# A minibinder against bacterial inorganic diphosphatase

The target was a bacterial inorganic diphosphatase.

Target sequence: MKVVNHEFWEEITQITTAQQVIIDRPKGQPHPHYPEMIYPLDYGYIENTSASDGGGIDVWVGSLQTKMLTGILCTFDTLKRDAEIKLLLACSARDVETIINFHDHAMKILYIPKPKD

Starting binder: MKLKKIKLNQKEKNELADIAYYEFNLFKEQLGLDDETAEVAALAVLKDIVAILGFKVSDSDYDDVMEIVREMI

In silico complex, binder last:
């Protein structure tokens, strides 16, 4: 099993096209615990999926016209010492920069763009 | 969604170790984490990747994987 390889990207792409994306933090909404933090893009999860924490796979939806998988973020919370993967749908490089800047500086974030075909 | 419990064979442990080693180096080189913290982060990302792919792996198998990673460092 190769990770961040062709098979991984194919599986994630299939999940994003086969399952519904639920936006529960739309762009412009304040963060429920830190009201000064305003969501800069739509954020939600993929229905009928499980990440390691038992919740659905988290997703950011960017500004590009075609809603397709463009990459992932690997976030490491230095306080909790845990990490999560978040999917990037329709995210330009500028969208990714915006998403990273939304996060607290205690979060260490890797951006892994989807490889070109 | 129910995760499928699996037992890793040696080939699969080596493959997961390659993945974790890749993430370990990214955390160190791009984000400046020290070795211990980068190992923790790489393992946490690996667990999330495996869950996203629909599998659940025992802690003992992850321990074996990370021992292989440490040999690569």
């Amino acid at each position: 099993m190769k990770v961040v390889n062709h098979e991984f990207w194919e599986e994630i792409t299939q999940i994003t096209t086969a399952q519904q994306v639920i936006i529960d933090r739309p762009k412009g909404q304040p963060h429920p615990h830190y009201p000064e933090m305003i969501y800069p893009l739509d954020y939600g999860y993929i229905e009928n999926t499980s990440a390691s924490d038992g919740g659905g796979i988290d997703v950011w939806v960017g500004s590009l016209q075609t809603k397709m998988l463009t990459g992932i973020l690997c976030t490491f919370d230095t306080l909790k010492r845990d990490a999560e993967i978040k999917l990037l749908l329709a995210c330009s490089a500028r969208d990714v920069e915006t998403i990273i800047n939304f996060h607290d500086h205690a979060m260490k974030i890797l951006y892994i763009p989807k490889p070109k075909d | 969604m129910k995760l499928k419990k699996i037992k890793l064979n040696q080939k699969e442990k080596n493959e997961l170790a390659d993945i974790a080693y890749y993430e370990f180096n990214l955390f160190k080189e791009q984000l400046g984490l020290d070795d211990e913290t980068a190992e923790v982060a790489a393992l946490a990302v690996l667990k999330d990747i495996v869950a996203i792919l629909g599998f659940k792996v025992s802690d003992s198998d992850y321990d074996d994987v990370m021992e292989i990673v440490r040999e690569m460092i």

All structures and outcomes described here were computed, and none was confirmed by experiment.

## The middle of helix 2 and the N-terminus

Trial 1 made the swap V45->I in the binder's helix 2, and the modelled interaction got much stronger. Valine had rested against target strand residues C74 and I85. Isoleucine kept both and also reached target A83 and E84, so its extra carbon probably filled spare room against the strands. Elsewhere, binder L53 picked up target E7, while binder V40 left target F76 and R81 and binder I52 left target I12. This variant became the parent, the best design so far, on which further swaps were made and judged.

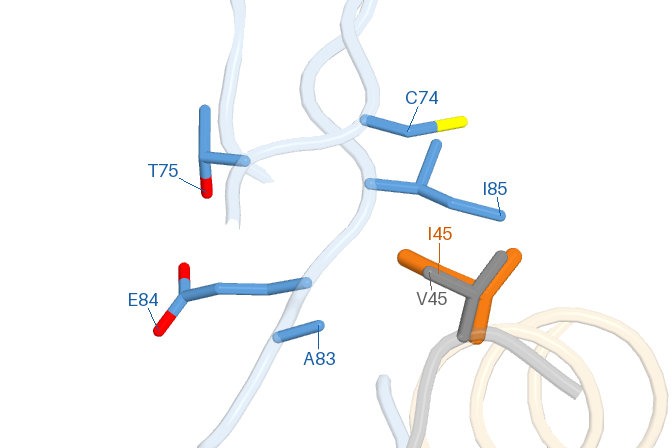
V45->I beside target C74, A83, E84 and I85, with the old side chain in gray, the new one in orange and target residues in blue. Throughout, dashed lines are the polar contacts of just the one model drawn; the text counts only contacts that most of the models share.

In trial 2, M1->V at the binder's N-terminus left predicted binding about the same. Valine added contacts with target loop residues N48 and T49 and kept the backbone hydrogen bond to target S50. A backbone bond needs no particular side chain, which may explain the tolerance. The swap was not kept.

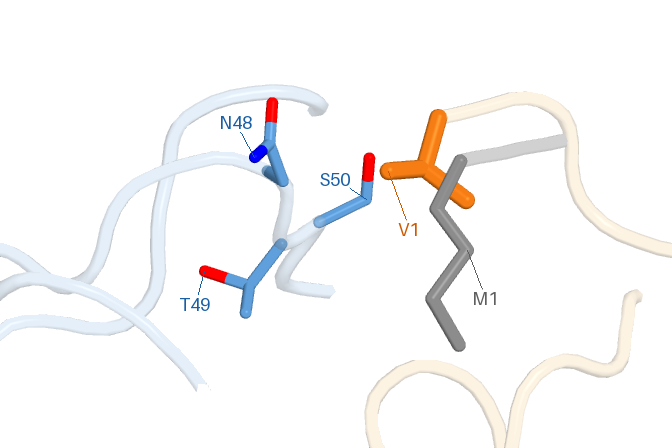
M1->V beside target N48, T49 and S50.

Trial 3 combined M1->F, I45->M and K47->Y, which were predicted to weaken binding greatly. The variant could not be placed reliably on the target, so its contacts were unknown. In the parent, I45 had fitted against the target strands, whereas K47 had only grazed target S52. Losing the branched isoleucine was a plausible cost, but its share could not be separated from that of the two new rings. The parent stayed.

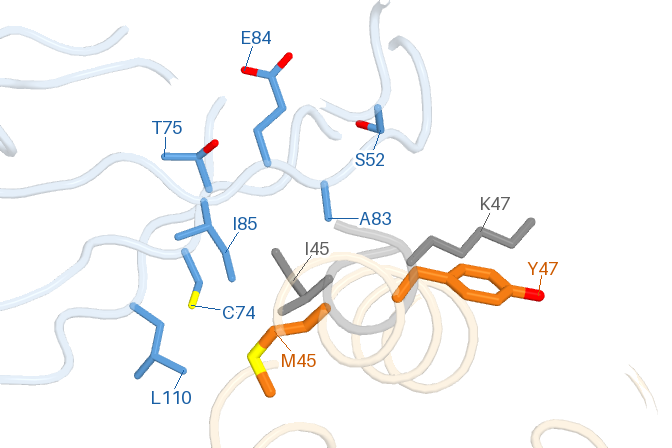
I45->M and K47->Y near target S52, C74, A83, E84 and I85.

## Helix 1 and the connecting loop

With Y22->E, E23->F and L33->D in trial 4, the modelled interaction got weaker. On binder helix 1, E22 kept the tyrosine's contact with target V3 and added target K2, while F23 lay against target V3, C74 and I112, which glutamate had only brushed. In the binder loop, D33 traded leucine's contact with target F76 for a salt bridge to target K108, and binder L31 gained a backbone hydrogen bond to the same lysine. However, binder I52 lost target F8 and binder L53 lost target E7. The new contacts apparently did not repay the lost packing, and the swaps were dropped.

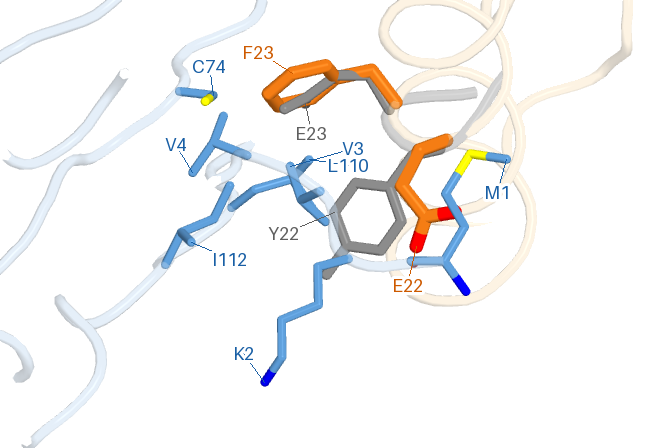
Y22->E and E23->F near target K2, V3, C74 and I112.

Trial 5 carried E23->F, L33->V and I73->R, and predicted binding weakened sharply. Binder F23 again met target C74 and I112, and binder V33 touched target K108 instead of F76. Binder position 73 had no stable target contact before or after. Along helix 2, I52 exchanged target F8 for I12, binder A51 lost target S52, and binder L53 lost target E7. Trials 4 and 5 thus both disturbed the far end of helix 2, perhaps by shifting the whole binder, though neither isolated a cause. The parent was retained.

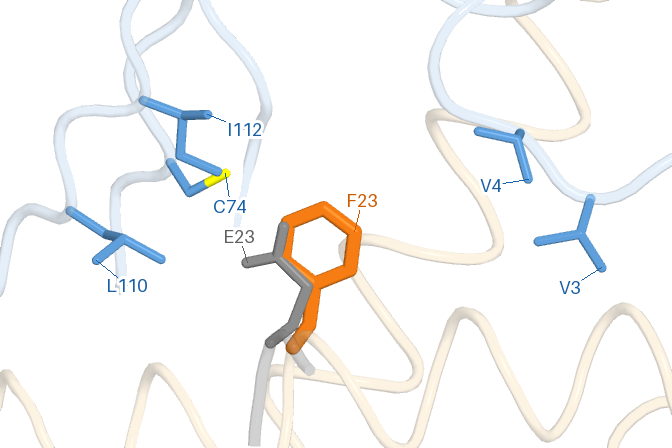
E23->F near target V3, C74, L110 and I112.

The swaps of trial 6, M1->A, E23->D and F27->I, were predicted to weaken binding greatly and were discarded. No dependable bound arrangement emerged. In the parent, F27 had sat against target F76 and L110, while E23 made only glancing contacts and M1 bonded through the backbone. The ring was therefore the likeliest loss, although this trial alone could not establish that.

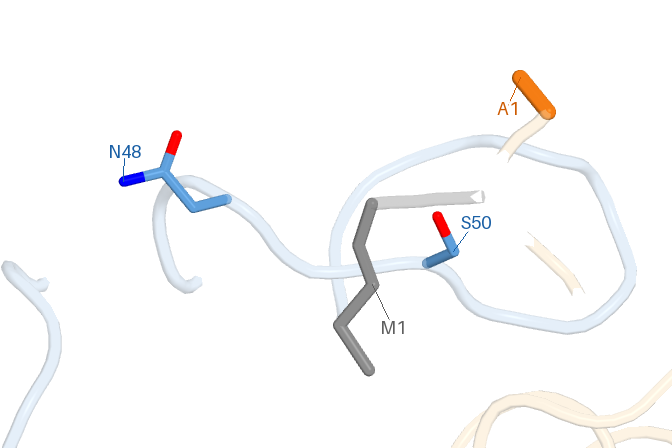
M1->A near target N48 and S50, with the variant laid onto the parent's pose.

Trial 7, L31->Q, made no appreciable difference to the modelled interaction. Leucine, late in helix 1, had touched target K108, I109 and L110. Glutamine stayed against target K108 and hydrogen bonded to the backbone of target I109, while binder Q30 lost target L110. A polar bond to the strand seemed to offset the surrendered packing. The parent kept its leucine.

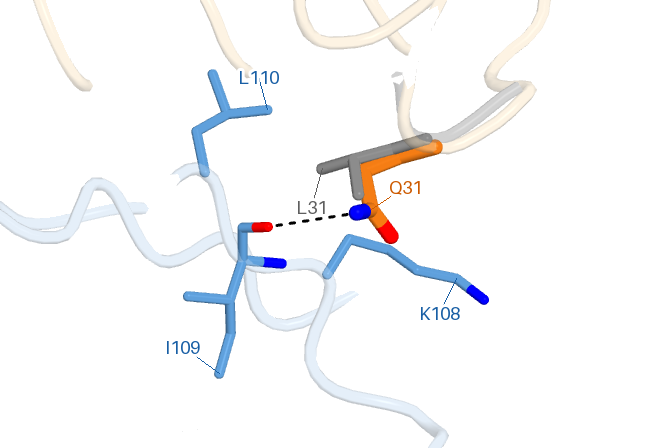
L31->Q beside target K108, I109 and L110.

In trial 8, I19->L, F27->L and T37->V made the modelled interaction far weaker, with no trustworthy placement of the binder. Binder I19 had hardly reached target N5, but binder F27 and T37 had both leaned on target F76. Each swap looked mild, yet two altered the partners of the same target ring, which may have spoiled the fit around it. None was carried forward.

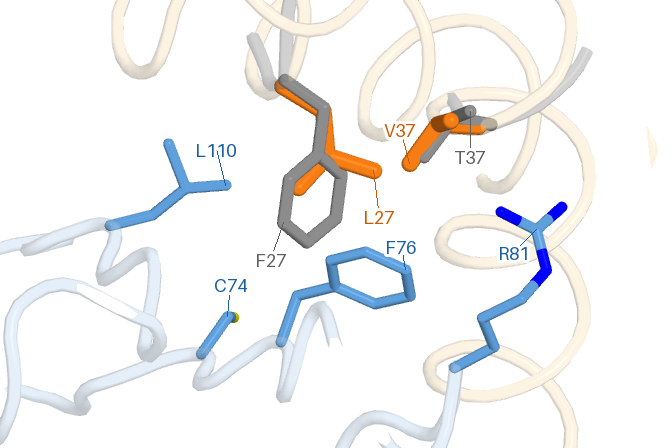
F27->L and T37->V near target C74, F76, R81 and L110, with the variant laid onto the parent's pose.

Trial 9 made the single swap F27->R, which was predicted to weaken binding severely. The binder's position became uncertain. Arginine put a flexible, charged side chain where a flat ring had met target F76 and L110, and those nonpolar neighbors presumably offered nothing to replace the water around the charge. The parent kept F27.

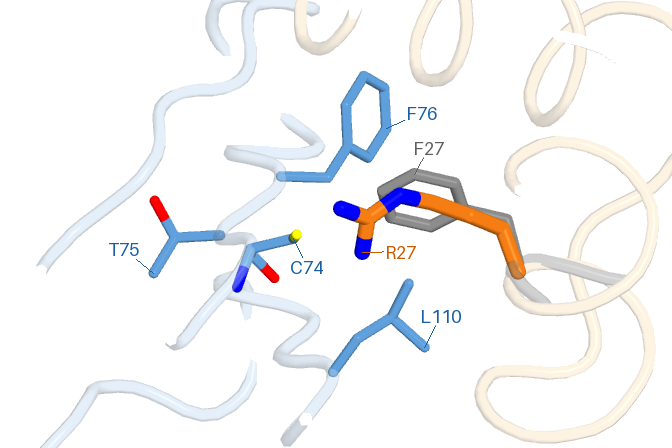
F27->R near target C74, F76 and L110, with the variant laid onto the parent's pose.

## Packing along both helices

After I52->V in trial 10, the modelled interaction got much weaker. Isoleucine, near the end of helix 2, had nestled among target F8, I57 and I85, whereas the valine variant found no convincing pose. The two side chains differ by a single carbon, which suggested that this hydrophobic cluster needed the full reach of isoleucine. The swap was rejected.

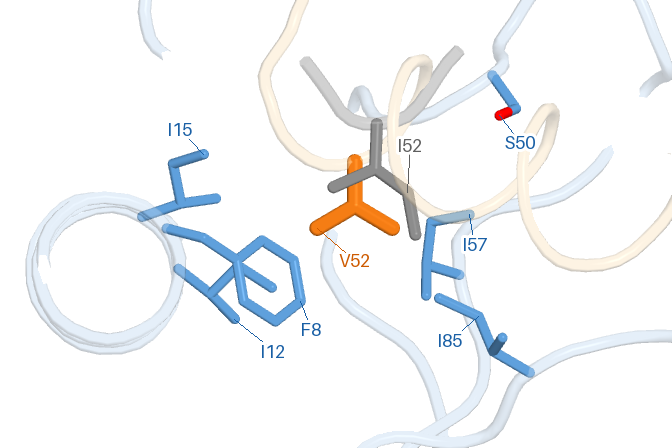
I52->V among target F8, I12, I57 and I85.

Trial 11 tested F27->I alone, and predicted binding weakened greatly, leaving the parent in place. The complex was too uncertain for contacts to be read. This swap was thus sufficient for a loss like that in trial 6. Since isoleucine is also hydrophobic, target F76 and L110 probably favored the size and flat face of phenylalanine as well as its nonpolar character.

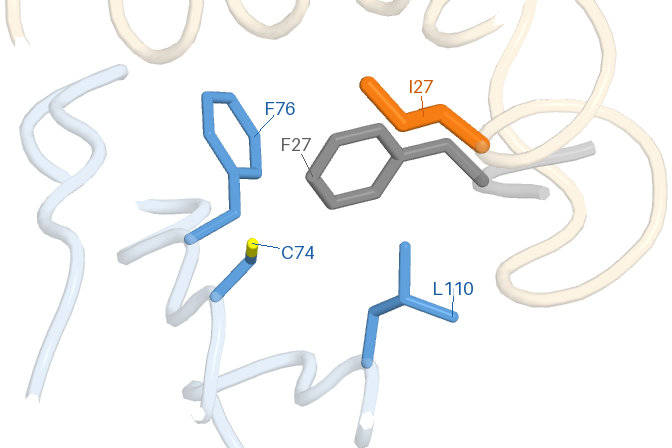
F27->I beside target C74, F76 and L110.

Y22->M, in trial 12, left the modelled interaction essentially unchanged and was not adopted. Tyrosine had lain against target V3, while methionine only skimmed target N5. Unlike the ring at binder position 27, this one appeared to contribute little. The value of an aromatic residue depends on what surrounds it.

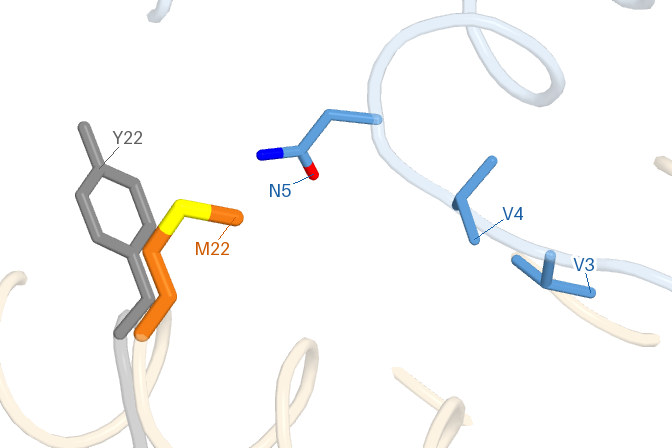
Y22->M beside target V3, V4 and N5.

Trial 13 joined I19->M, L31->N and A44->S, a set predicted to weaken binding. Binder M19 reached target V3 and V4, binder S44 added target D82 and a hydrogen bond to the backbone of target A83, and binder V40 met target R81. Binder N31 kept only target K108, with neither leucine's wider packing nor the backbone bond made by the longer glutamine. That loss, or the cost of burying a serine hydroxyl, may have outweighed the gains. The parent stood.

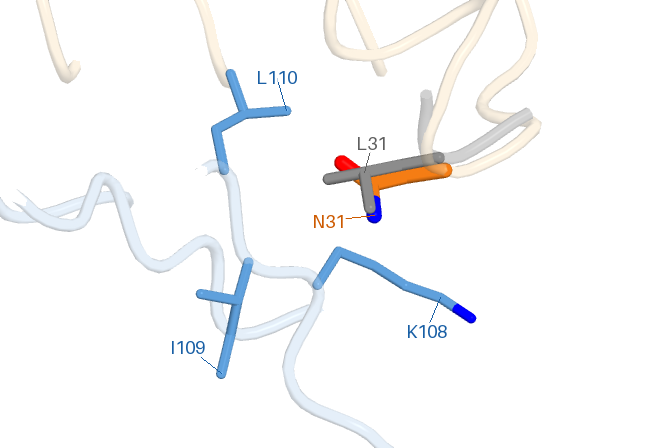
L31->N beside target K108, I109 and L110.

Trial 14 made the swap A44->G in helix 2, and the modelled interaction got stronger. Alanine had pressed against target A83, which glycine scarcely touched. Binder V40 regained target F76, while binder L33 lost it. Glycine usually costs a helix some stability, but removing the methyl group may have let this helix settle better against the strands. The contacts alone did not explain the gain. This variant became the parent.

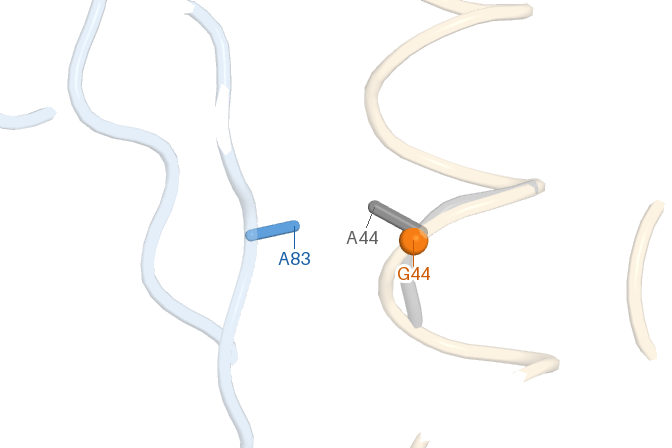
A44->G opposite target A83.

## Facing the target strands

In trial 15, G44->K, D48->M and I52->L were predicted to weaken binding drastically, and no reliable complex resulted. Lysine put a long, charged chain in the tight space opposite target A83. Methionine could not reproduce aspartate's hydrogen bonds to target S52 and I85, and leucine changed the shape presented to target F8, I57 and I85. Any of these could have been responsible, and all were dropped.

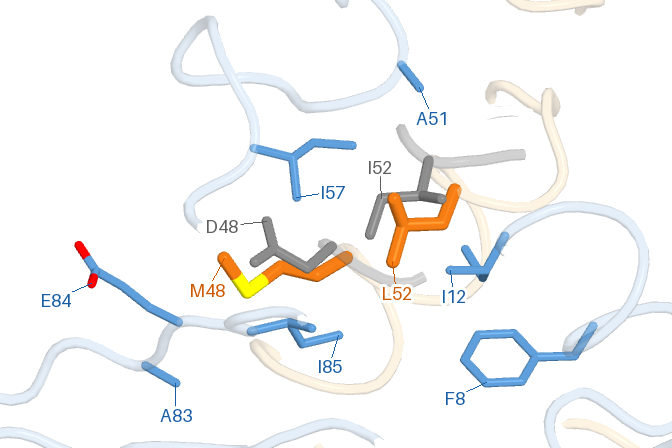
D48->M and I52->L near target F8, I57, A83, E84 and I85.

Trial 16 brought together M1->N, L16->N and L31->Q, which were predicted to strengthen binding. Binder N1 lost the backbone bond to target S50 and only grazed that loop, and binder position 16 had no lasting target contact in either form. Binder Q31 again touched target K108 and bonded to the backbone of target I109. Binder F27 gained target C74, and binder D48 gained packing against target S52. L31->Q alone had been neutral in an earlier parent, so no single swap could take the credit. All three passed into the new parent.

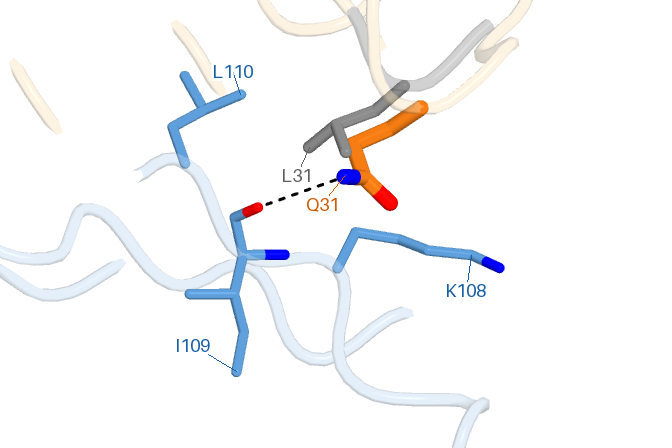
L31->Q alongside target K108, I109 and L110.

With I45->M in trial 17, the modelled interaction got weaker. Methionine kept target C74, A83 and E84 but exchanged target I85 for T75. Binder Y22 lost target V3, binder F27 lost target C74, and binder I52 moved from target F8 to I12. Both the shorter valine and the longer, unbranched methionine had now ranked below isoleucine, suggesting a site sensitive to shape as well as size. The parent kept I45.

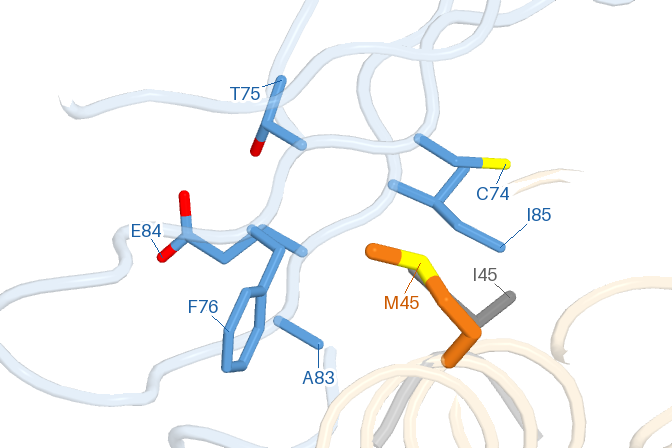
I45->M beside target C74, T75, A83, E84 and I85.

Trial 18, D48->N, left predicted binding about level. Aspartate had hydrogen bonded to the backbone of target S52 and I85. Asparagine bonded to the side chain of target S52 and the backbone of target A83 and I85, and it touched target E84, which binder I45 released. Hydrogen bonding therefore seemed to matter more here than negative charge. The swap was not kept.

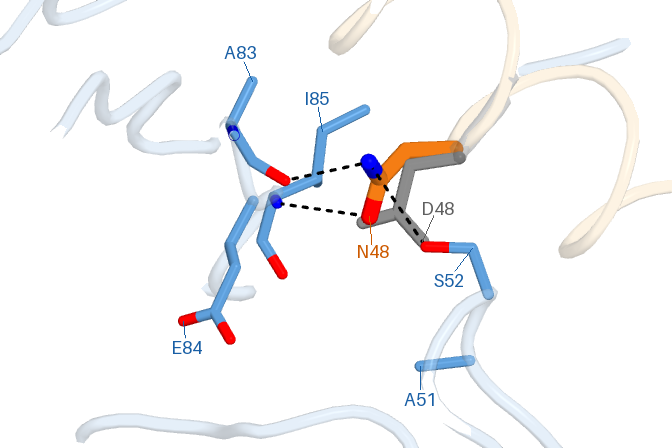
D48->N beside target S52, A83, E84 and I85.

## The interface as a whole

The best design in the series came from trial 16. It carried M1->N, L16->N, L31->Q, A44->G and V45->I, and was predicted to bind far more strongly than the start.

Final binder: NKLKKIKLNQKEKNENADIAYYEFNLFKEQQGLDDETAEVAALGILKDIVAILGFKVSDSDYDDVMEIVREMI

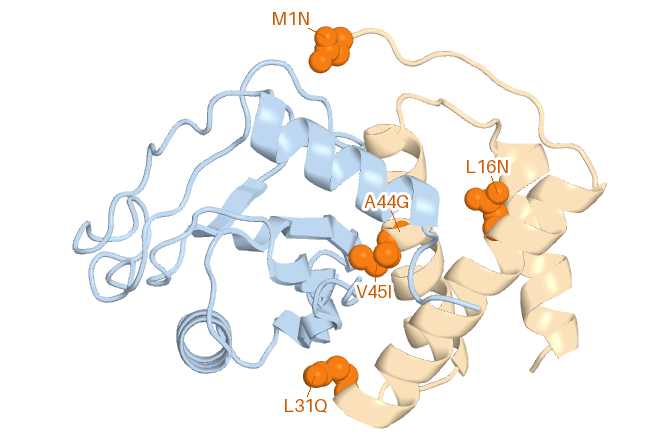
The final complex, with the target in pale blue, the binder in pale orange and side chains that differ from the start as orange spheres.

The predictions favored a binder built around three closely fitted hydrophobic side chains: phenylalanine at 27 against target F76 and L110, isoleucine at 45 against target C74 and A83 to I85, and isoleucine at 52 among target F8, I57 and I85. They also favored glycine at binder position 44, opposite target A83. Binder position 48 accepted either aspartate or asparagine for hydrogen bonding to the target backbone, and position 31 accepted either leucine for packing or glutamine for a bond to target I109. Binder positions 1 and 22 tolerated the single swaps tried.

The predictions argued against replacing the ring at binder position 27 with an aliphatic or charged residue, shortening position 52, or using valine or methionine at 45. Less certainly, since the swaps came in groups, they disfavored larger residues at 44 and phenylalanine at 23 paired with a smaller residue at 33. Extra contacts at the edge of the interface did not help predicted binding when the central packing was disturbed.